The binder covers a largely nonpolar stretch of HisH, a subunit of imidazole glycerol phosphate synthase from Actinomycetes. This surface takes in a helix, an exposed strand edge and the loops around them.

Target sequence: MIPHMGWNTVDAAPGSQLFAGLDAGTRFYFVHSYAVQKWELETPGESPIAPPLVTWATHHVPFVAAVENGPLAATQFHPEKSGDAGAVLLSNWVKGIS

Starting binder, an 81-residue minibinder: NSEVRKEILKIVLEIFQNGPSEELIKKLAKLVKENKIARIAVGSGDFFIFILPSGSYKVLKIEEEEDAERLQKEILKVLQQ

Structure prediction before any mutation:
């Protein structure tokens, strides 16, 4: 895996709650040497549980930048280092907590 | 309620900025239990935190390639609950 350090955009999943209000050019801060490159969990509609939304980004190859399902959110980027965009993303996440 | 959500956000941001200390995670877990919040799971590139309404919690630190694969499996487990 080629290390990724710096600002990059993501391909927000259609219907994303995490990325609500953020446009396609929004950048987030990444610092990682490893990332999930294959989504090996069940595809949507093959399980009785609601499928997660998967947001992809690219650093030489496509990788999973975020996964979300209501009160669950995992990101490869660091919201705390991503300025106003990171603050918006975390605010969106917390609204989904019940 | 919105006051609880604000406190959750504050604690989560502190965890992201300072790292997932046991003190901060226990503080978050207590808030979840006391307010009967549905399970939450949140993380960034370095770690993933899962907290149940009971106040039980798990932290997965991402230090190697195998940890990233393990994270995918843990997410599936959370989604199946």
């Amino acid at each position: 895996m080629i290390p990724h350090m710096g600002w990059n955009t993501v391909d927000a999943a259609p219907g994303s709650q995490l990325f609500a209000g953020l446009d396609a050019g929004t950048r987030f801060y990444f610092v990682h040497s490893y990332a999930v490159q294959k989504w090996e969990l069940e595809t949507p509609g093959e399980s009785p549980i609601a499928p997660p939304l998967v947001t992809w980004a690219t650093h030489h190859v496509p990788f999973v930048a975020a996964v979300e399902n209501g009160p669950l959110a995992a990101t490869q980027f660091h919201p705390e280092k991503s300025g106003d965009a990171g603050a918006v993303l975390l605010s969106n996440w917390v609204k989904g907590i019940s | 309620n919105s006051e609880v959500r604000k406190e959750i956000l504050k604690i989560v941001l502190e965890i992201f900025q300072n790292g997932p200390s046991e003190e901060l995670i226990k503080k978050l877990a207590k808030l979840v239990k006391e307010n009967k919040i549905a399970r939450i799971a949140v993380g960034s590139g370095d770690f993933f935190i899962f907290i149940l309404p009971s106040g039980s919690y798990k932290v997965l630190k991402i230090e190697e390639e195998e940890d990233a694969e393990r994270l995918q499996k843990e997410i599936l487990k959370v989604l199946q609950q």

The binder's first helix lies against the target's Leu90, Trp93 and Val94. Its first strand pairs with the target's backbone from Pro71 to Gln76, and its third helix reaches the target's Tyr34, Trp39 and Leu72. All structures and shifts in binding here are computed by a model that judges predicted interfaces, and none is measured. Each trial changes the binder and is compared with the current lead, initially the starting design.

## Trial 1: position 39

Q: What happens on changing arginine 39 to lysine, in the loop before the binder's first strand?

A: Predicted affinity is about the same, and the change is not kept. Both side chains are long and positive, and both only graze the target's Pro71, so there is probably little to gain or lose.

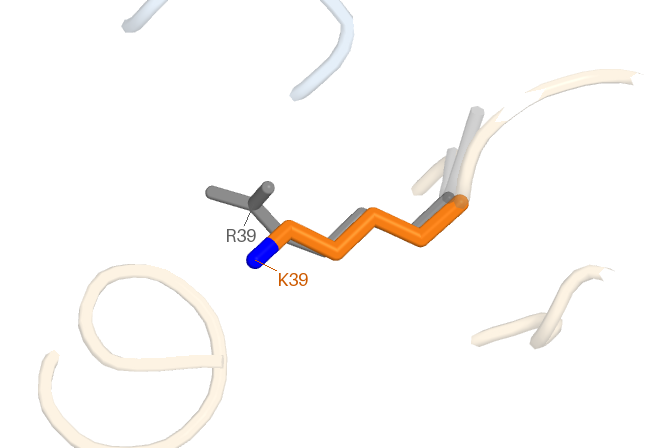
Arginine 39 to lysine, with the old side chain gray and the new one orange; target residues, blue in the close-ups, are too distant to appear here. Only one of the repeated predictions is pictured each time, with dashes for its possible hydrogen bonds; a bond that most other predictions lack is treated as absent in the text.

## Trial 2: position 17

Q: What follows from changing glutamine 17 to lysine in the first helix?

A: Computed binding holds steady, so glutamine stays. Either residue rests against the target's Glu80. Opposite charges can attract, but this lysine forms no salt bridge in the model.

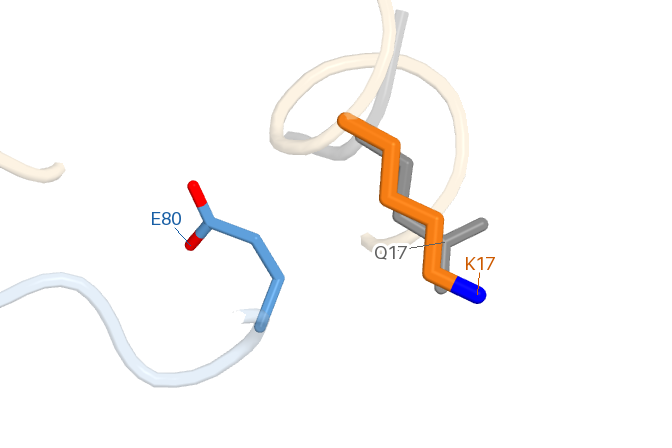
Glutamine 17 to lysine, with the target's Glu80.

## Trial 3: position 42

Q: How does the design respond to changing valine 42 to isoleucine in the first strand?

A: Predicted affinity hardly moves, and the current lead stands. Isoleucine keeps valine's contact with the target's Trp93 and also reaches Ala73. Both are branched residues suited to strands, and the extra carbon seems to add little.

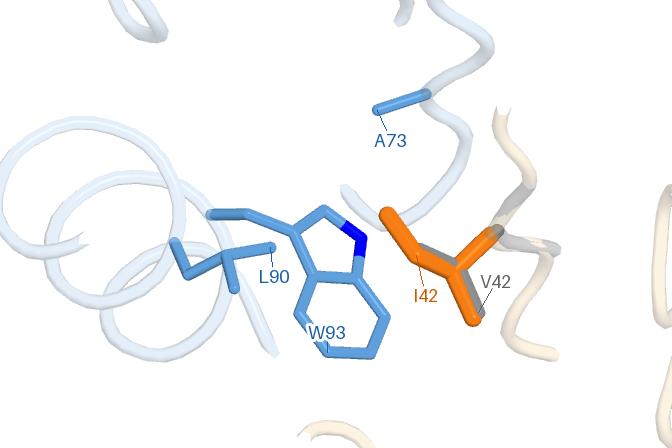
Valine 42 to isoleucine, with the target's Ala73, Leu90 and Trp93.

## Trial 4: positions 42 and 44

Q: What if valine 42 to isoleucine is paired with serine 44 to arginine, in the same strand?

A: Predicted affinity rises, and both changes enter the current lead. Serine only skims the target from Thr75 to Pro79, whereas arginine lies against His78 and Pro79 and forms a salt bridge with Glu80. Since Ile42 alone makes little difference, the arginine probably supplies the gain, despite a lost hydrogen bond from the binder's Gly43 to the target's Thr75.

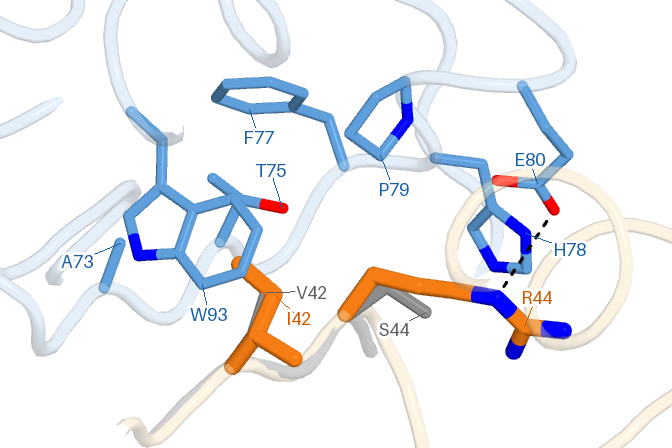
Serine 44 to arginine and valine 42 to isoleucine, with target residues including Ala73, His78, Pro79, Glu80 and Trp93.

## Trial 5: positions 37 and 38

Q: What comes of isoleucine 37 to methionine and alanine 38 to valine, in the loop before the first strand?

A: Computed binding is essentially unchanged, and neither is retained. Met37 settles closer against the target's Ile97, and Val38 meets its Pro71. Meanwhile the binder's Ile8 slips off the target's Val94 and Ile97, so gains and losses may cancel.

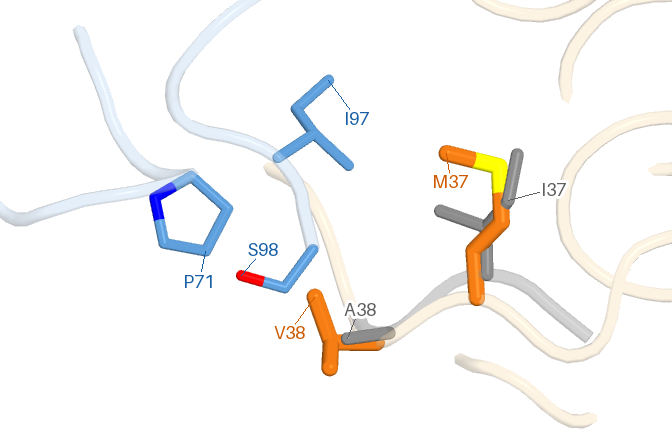
Alanine 38 to valine and isoleucine 37 to methionine, with the target's Pro71, Ile97 and Ser98.

## Trial 6: positions 5, 17 and 41

Q: How do arginine 5 to tryptophan and glutamine 17 to lysine, in the first helix, fare with alanine 41 to aspartate in the first strand?

A: Predicted affinity falls sharply, and all are dropped. Trp5 touches the target's Val94 and Ile97 but lacks arginine's hydrogen bonds to their backbone. Asp41 loses a backbone hydrogen bond to the target's Pro71 and puts a charge beside its nonpolar Leu72. Lys17, harmless earlier, now barely reaches the target's Glu80. The other two changes are likelier causes, but cannot be separated.

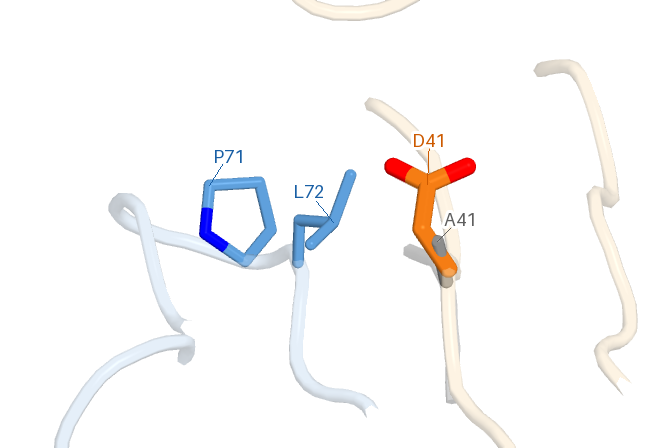
Alanine 41 to aspartate, with the target's Pro71 and Leu72.

## Trial 7: positions 16 and 36

Q: What is the effect of phenylalanine 16 to alanine in the first helix, with lysine 36 to serine in a loop?

A: Computed binding goes down steeply, leaving the current lead in place. The phenylalanine ring spans the target's Pro79, Glu80 and Leu90, while alanine reaches only Glu80. Lys36 merely brushes the target's Ser98, and serine makes no lasting contact. The missing ring is the more plausible cause, though it is not tested alone.

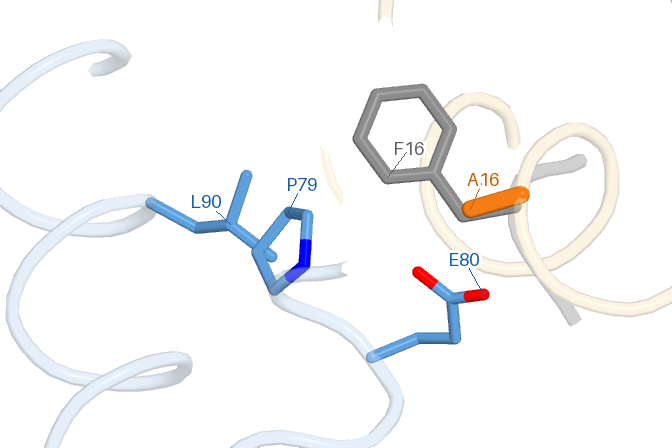
Phenylalanine 16 to alanine, with the target's Pro79, Glu80 and Leu90.

## Trial 8: positions 44 and 72

Q: Where does arginine 44 to serine in the first strand, plus glutamine 72 to glutamate in the third helix, take the design?

A: Predicted affinity decreases, so neither is kept. Serine gives up the salt bridge to the target's Glu80. Glu72 still touches the target's Trp39, but its hydrogen bonds shift from the backbone of Lys38 and Glu40 to that of Glu40 and Leu41. Losing arginine fits trial 4, although the new negative charge may also matter.

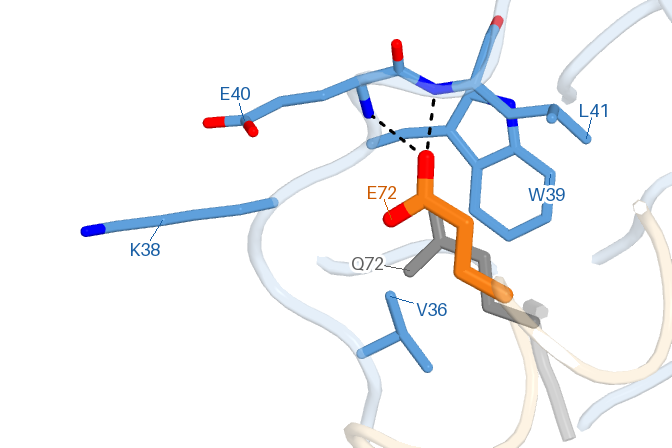
Glutamine 72 to glutamate, with the target's Val36, Lys38, Trp39, Glu40 and Leu41.

## Trial 9: positions 5, 65 and 79

Q: What about arginine 5 to threonine in the first helix, with glutamate 65 to arginine and leucine 79 to valine in the third?

A: Predicted affinity is lower, and the set is discarded. Thr5 loses the hydrogen bonds to the backbone of the target's Val94 and Ile97. The shorter Val79 keeps the target's Pro52 and Asn69 but misses Leu72. Arg65 rests on the target's Tyr34, as glutamate does. Either shortened side chain could account for the drop.

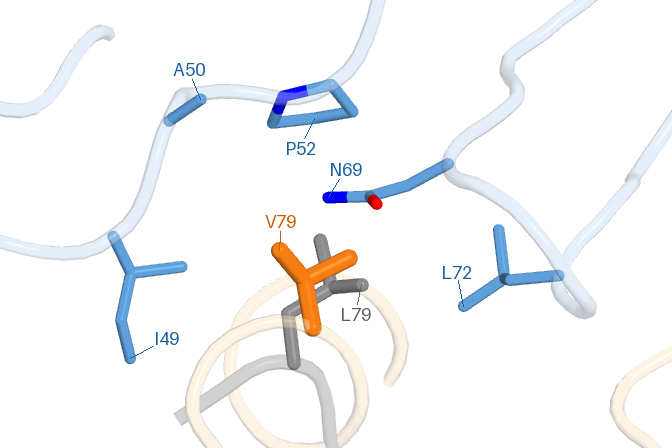
Leucine 79 to valine, with target residues including Pro52, Asn69 and Leu72.

## Trial 10: position 40

Q: What does isoleucine 40 to lysine do in the first strand?

A: Predicted affinity falls a long way, so isoleucine remains. It sits against the target's Trp93 and Ile97. Lysine keeps those neighbors, adds Pro71 and hydrogen bonds to the target's Gly96 backbone. The likely cost is placing a charge in a nonpolar patch, which the added contacts do not repay.

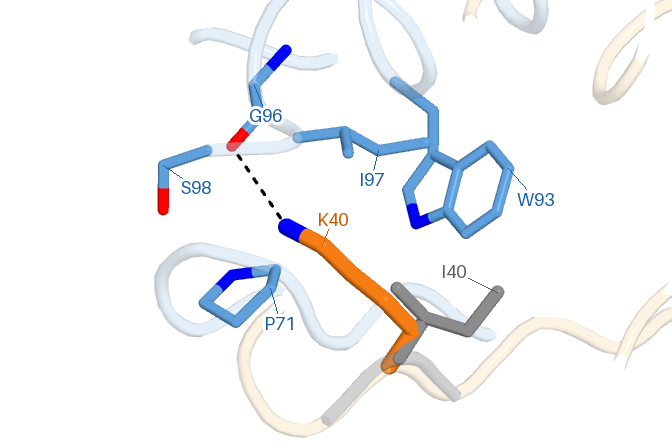
Isoleucine 40 to lysine, with target residues including Pro71, Trp93, Gly96 and Ile97.

## Trial 11: position 44

Q: How does arginine 44 to phenylalanine play out in the first strand?

A: Computed binding goes down, and Arg44 is retained. The ring lies on the target's Thr75, Pro79 and Leu90 but cannot form a salt bridge with Glu80. It also appears to displace the binder's Phe16 from the target's Pro79 and Leu90. Taken with the serine results, this suggests the site favors a long, positive side chain over bulk alone.

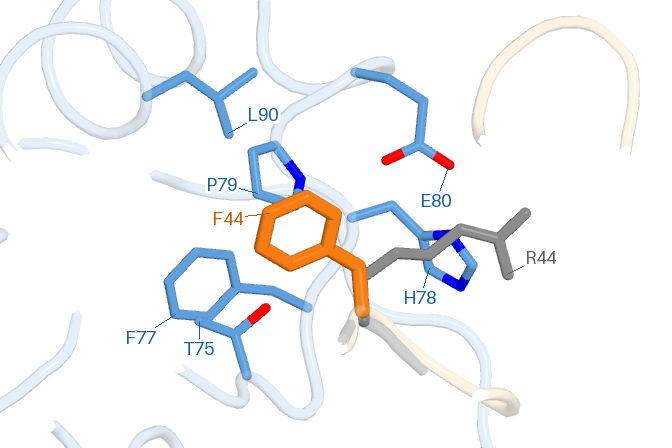
Arginine 44 to phenylalanine, with target residues including Thr75, Pro79, Glu80 and Leu90.

## Trial 12: position 9

Q: What results from leucine 9 to isoleucine in the first helix?

A: Predicted affinity stays roughly level, and the change is set aside. Isoleucine extends the contact from the target's Leu90 to Ser91 and Val94, while the binder's Phe16 leaves the target's Leu90. Either nonpolar shape seems acceptable here.

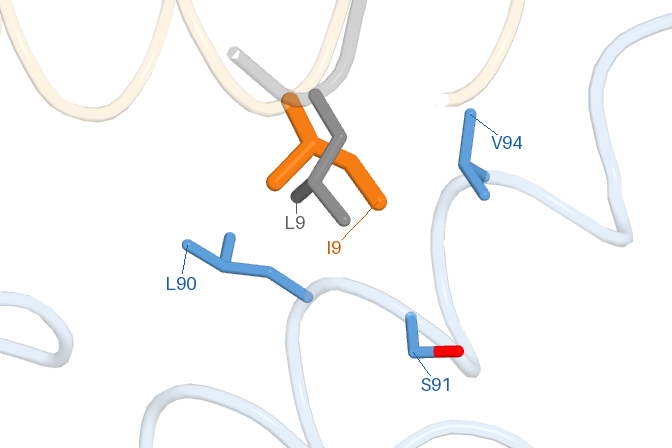
Leucine 9 to isoleucine, with the target's Leu90, Ser91 and Val94.

## Trial 13: positions 36, 68 and 75

Q: What happens with lysine 36 to glycine in a loop, plus alanine 68 to tyrosine and isoleucine 75 to phenylalanine in the third helix?

A: Predicted affinity increases, and all three join the current lead. Where alanine hardly reaches the target's Val36, Tyr68 lies along Tyr34, Ala35 and Val36, hydrogen bonding to the Tyr34 backbone and to Gln76. Phe75 spreads beyond the target's Leu72 to neighbors including Trp39, Pro52 and Val67. Gly36, like lysine, only grazes the target's Ser98. The rings probably fill unused space, but their separate shares are unknown.

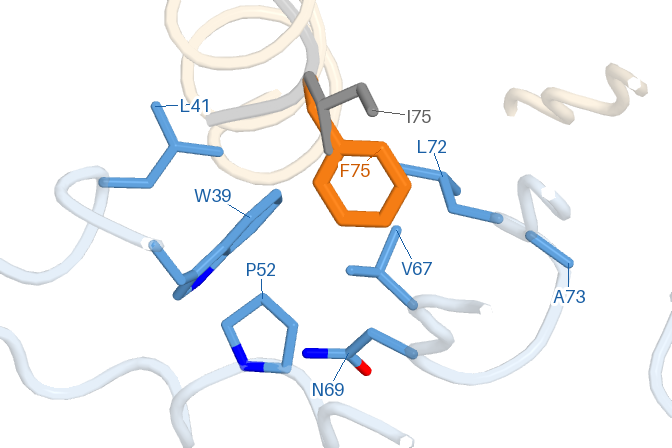
Isoleucine 75 to phenylalanine, with target residues including Trp39, Pro52, Val67 and Leu72.

## Trial 14: positions 9, 16 and 65

Q: How do leucine 9 to glutamine and phenylalanine 16 to glycine, in the first helix, combine with glutamate 65 to arginine in the third?

A: Predicted affinity is much lower, and none is carried forward. Gly16 abandons the target's Pro79 and Leu90, and glycine tends to destabilize helices. Gln9 brings a polar group against the target's Leu90 and Val94, while Arg65 draws away from its Tyr34. The echo of trial 7 points to the lost ring without isolating it.

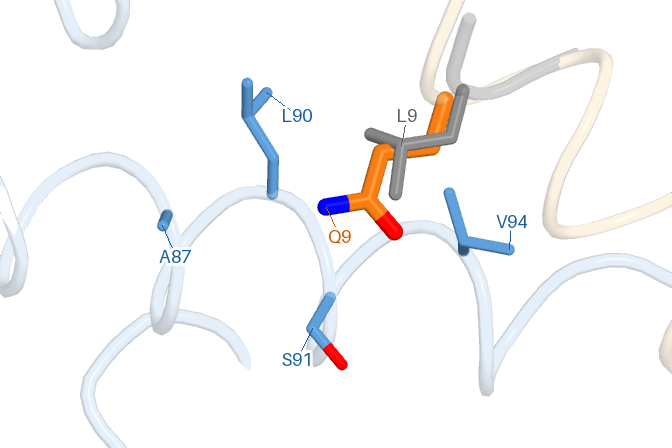
Leucine 9 to glutamine, with the target's Ala87, Leu90, Ser91 and Val94.

## Trial 15: position 71

Q: What follows from leucine 71 to phenylalanine in the third helix?

A: Computed binding goes up, and Phe71 becomes part of the current lead. Leucine has no consistent contact with the target, whereas the ring reaches its Trp39, Val67 and Ala74. It apparently fills a nonpolar gap next to the binder's Phe75.

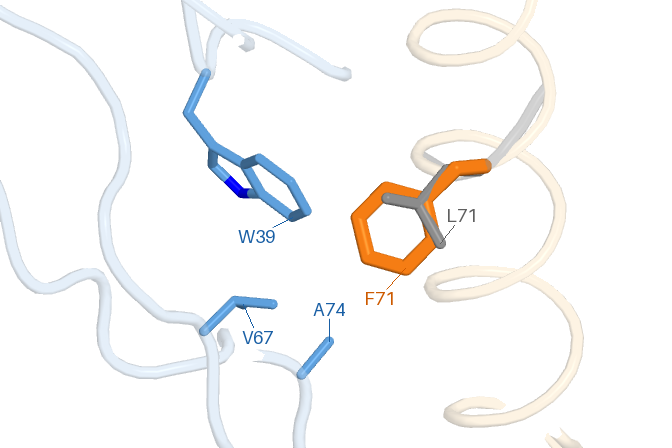
Leucine 71 to phenylalanine, with the target's Trp39, Val67 and Ala74.

## Trial 16: position 80

Q: What comes of glutamine 80 to phenylalanine, at the end of the third helix?

A: Predicted affinity shows no real change, so glutamine is kept. The ring retains contact with the target's Ile49 and adds Thr43 and Pro44. This spot lies at the rim of the interface, where extra packing may count for less.

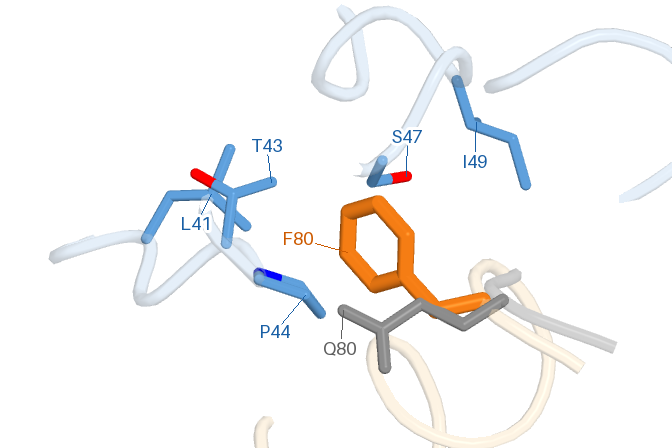
Glutamine 80 to phenylalanine, with target residues including Thr43, Pro44 and Ile49.

## Trial 17: position 78

Q: How does the design respond to valine 78 to isoleucine in the third helix?

A: Predicted affinity is higher, and the change is adopted. Both residues touch the target's Leu72 and no new contact appears, so the contacts do not explain the gain. Isoleucine's somewhat greater liking for helices might contribute.

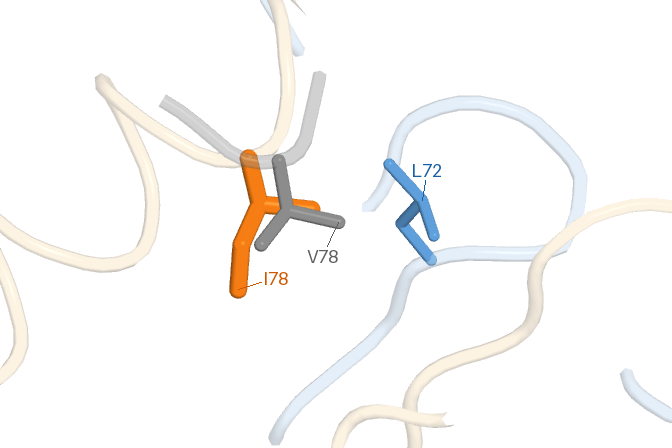
Valine 78 to isoleucine, with the target's Leu72.

## The resulting design

The best design overall comes from trial 17 and carries Gly36, Ile42, Arg44, Tyr68, Phe71, Phe75 and Ile78. Its predicted affinity is far higher than that of the starting design, and its interface is modelled with confidence.

Final binder: NSEVRKEILKIVLEIFQNGPSEELIKKLAKLVKENGIARIAIGRGDFFIFILPSGSYKVLKIEEEEDYERFQKEFLKILQQ

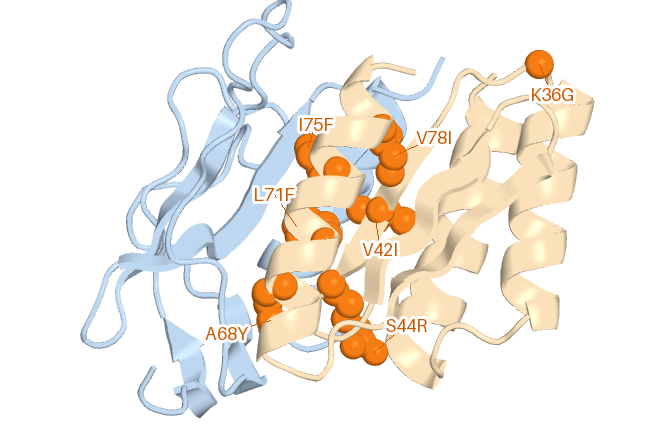
The final complex, with the target pale blue, the binder pale orange and the side chains that differ from the start as orange spheres.

## What this target wants

The predictions favor a binder strand that pairs with the target's backbone through Ala41, Gly43 and Gly45. On that strand, they favor nonpolar Ile40 against the target's Trp93 and Ile97, and Arg44 reaching its Glu80. Binder position 42 accepts valine or isoleucine.

In the first helix, the predictions favor keeping Phe16 over the target's Pro79 and Leu90, and Arg5 hydrogen bonded to its backbone, though both are tested only alongside other changes. Position 9 accepts leucine or isoleucine.

In the third helix, they favor aromatic rings at binder positions 68, 71 and 75, covering the target's Tyr34, Trp39 and Val67, with the clearest evidence for Phe71. They also prefer Ile78 beside the target's Leu72.

They disfavor lysine at binder position 40 and serine or phenylalanine at 44. Less certainly, they argue against aspartate at 41 and smaller side chains at 5, 16 and 79. The changes tried at peripheral binder positions 37 to 39 and 80 bring no predicted benefit.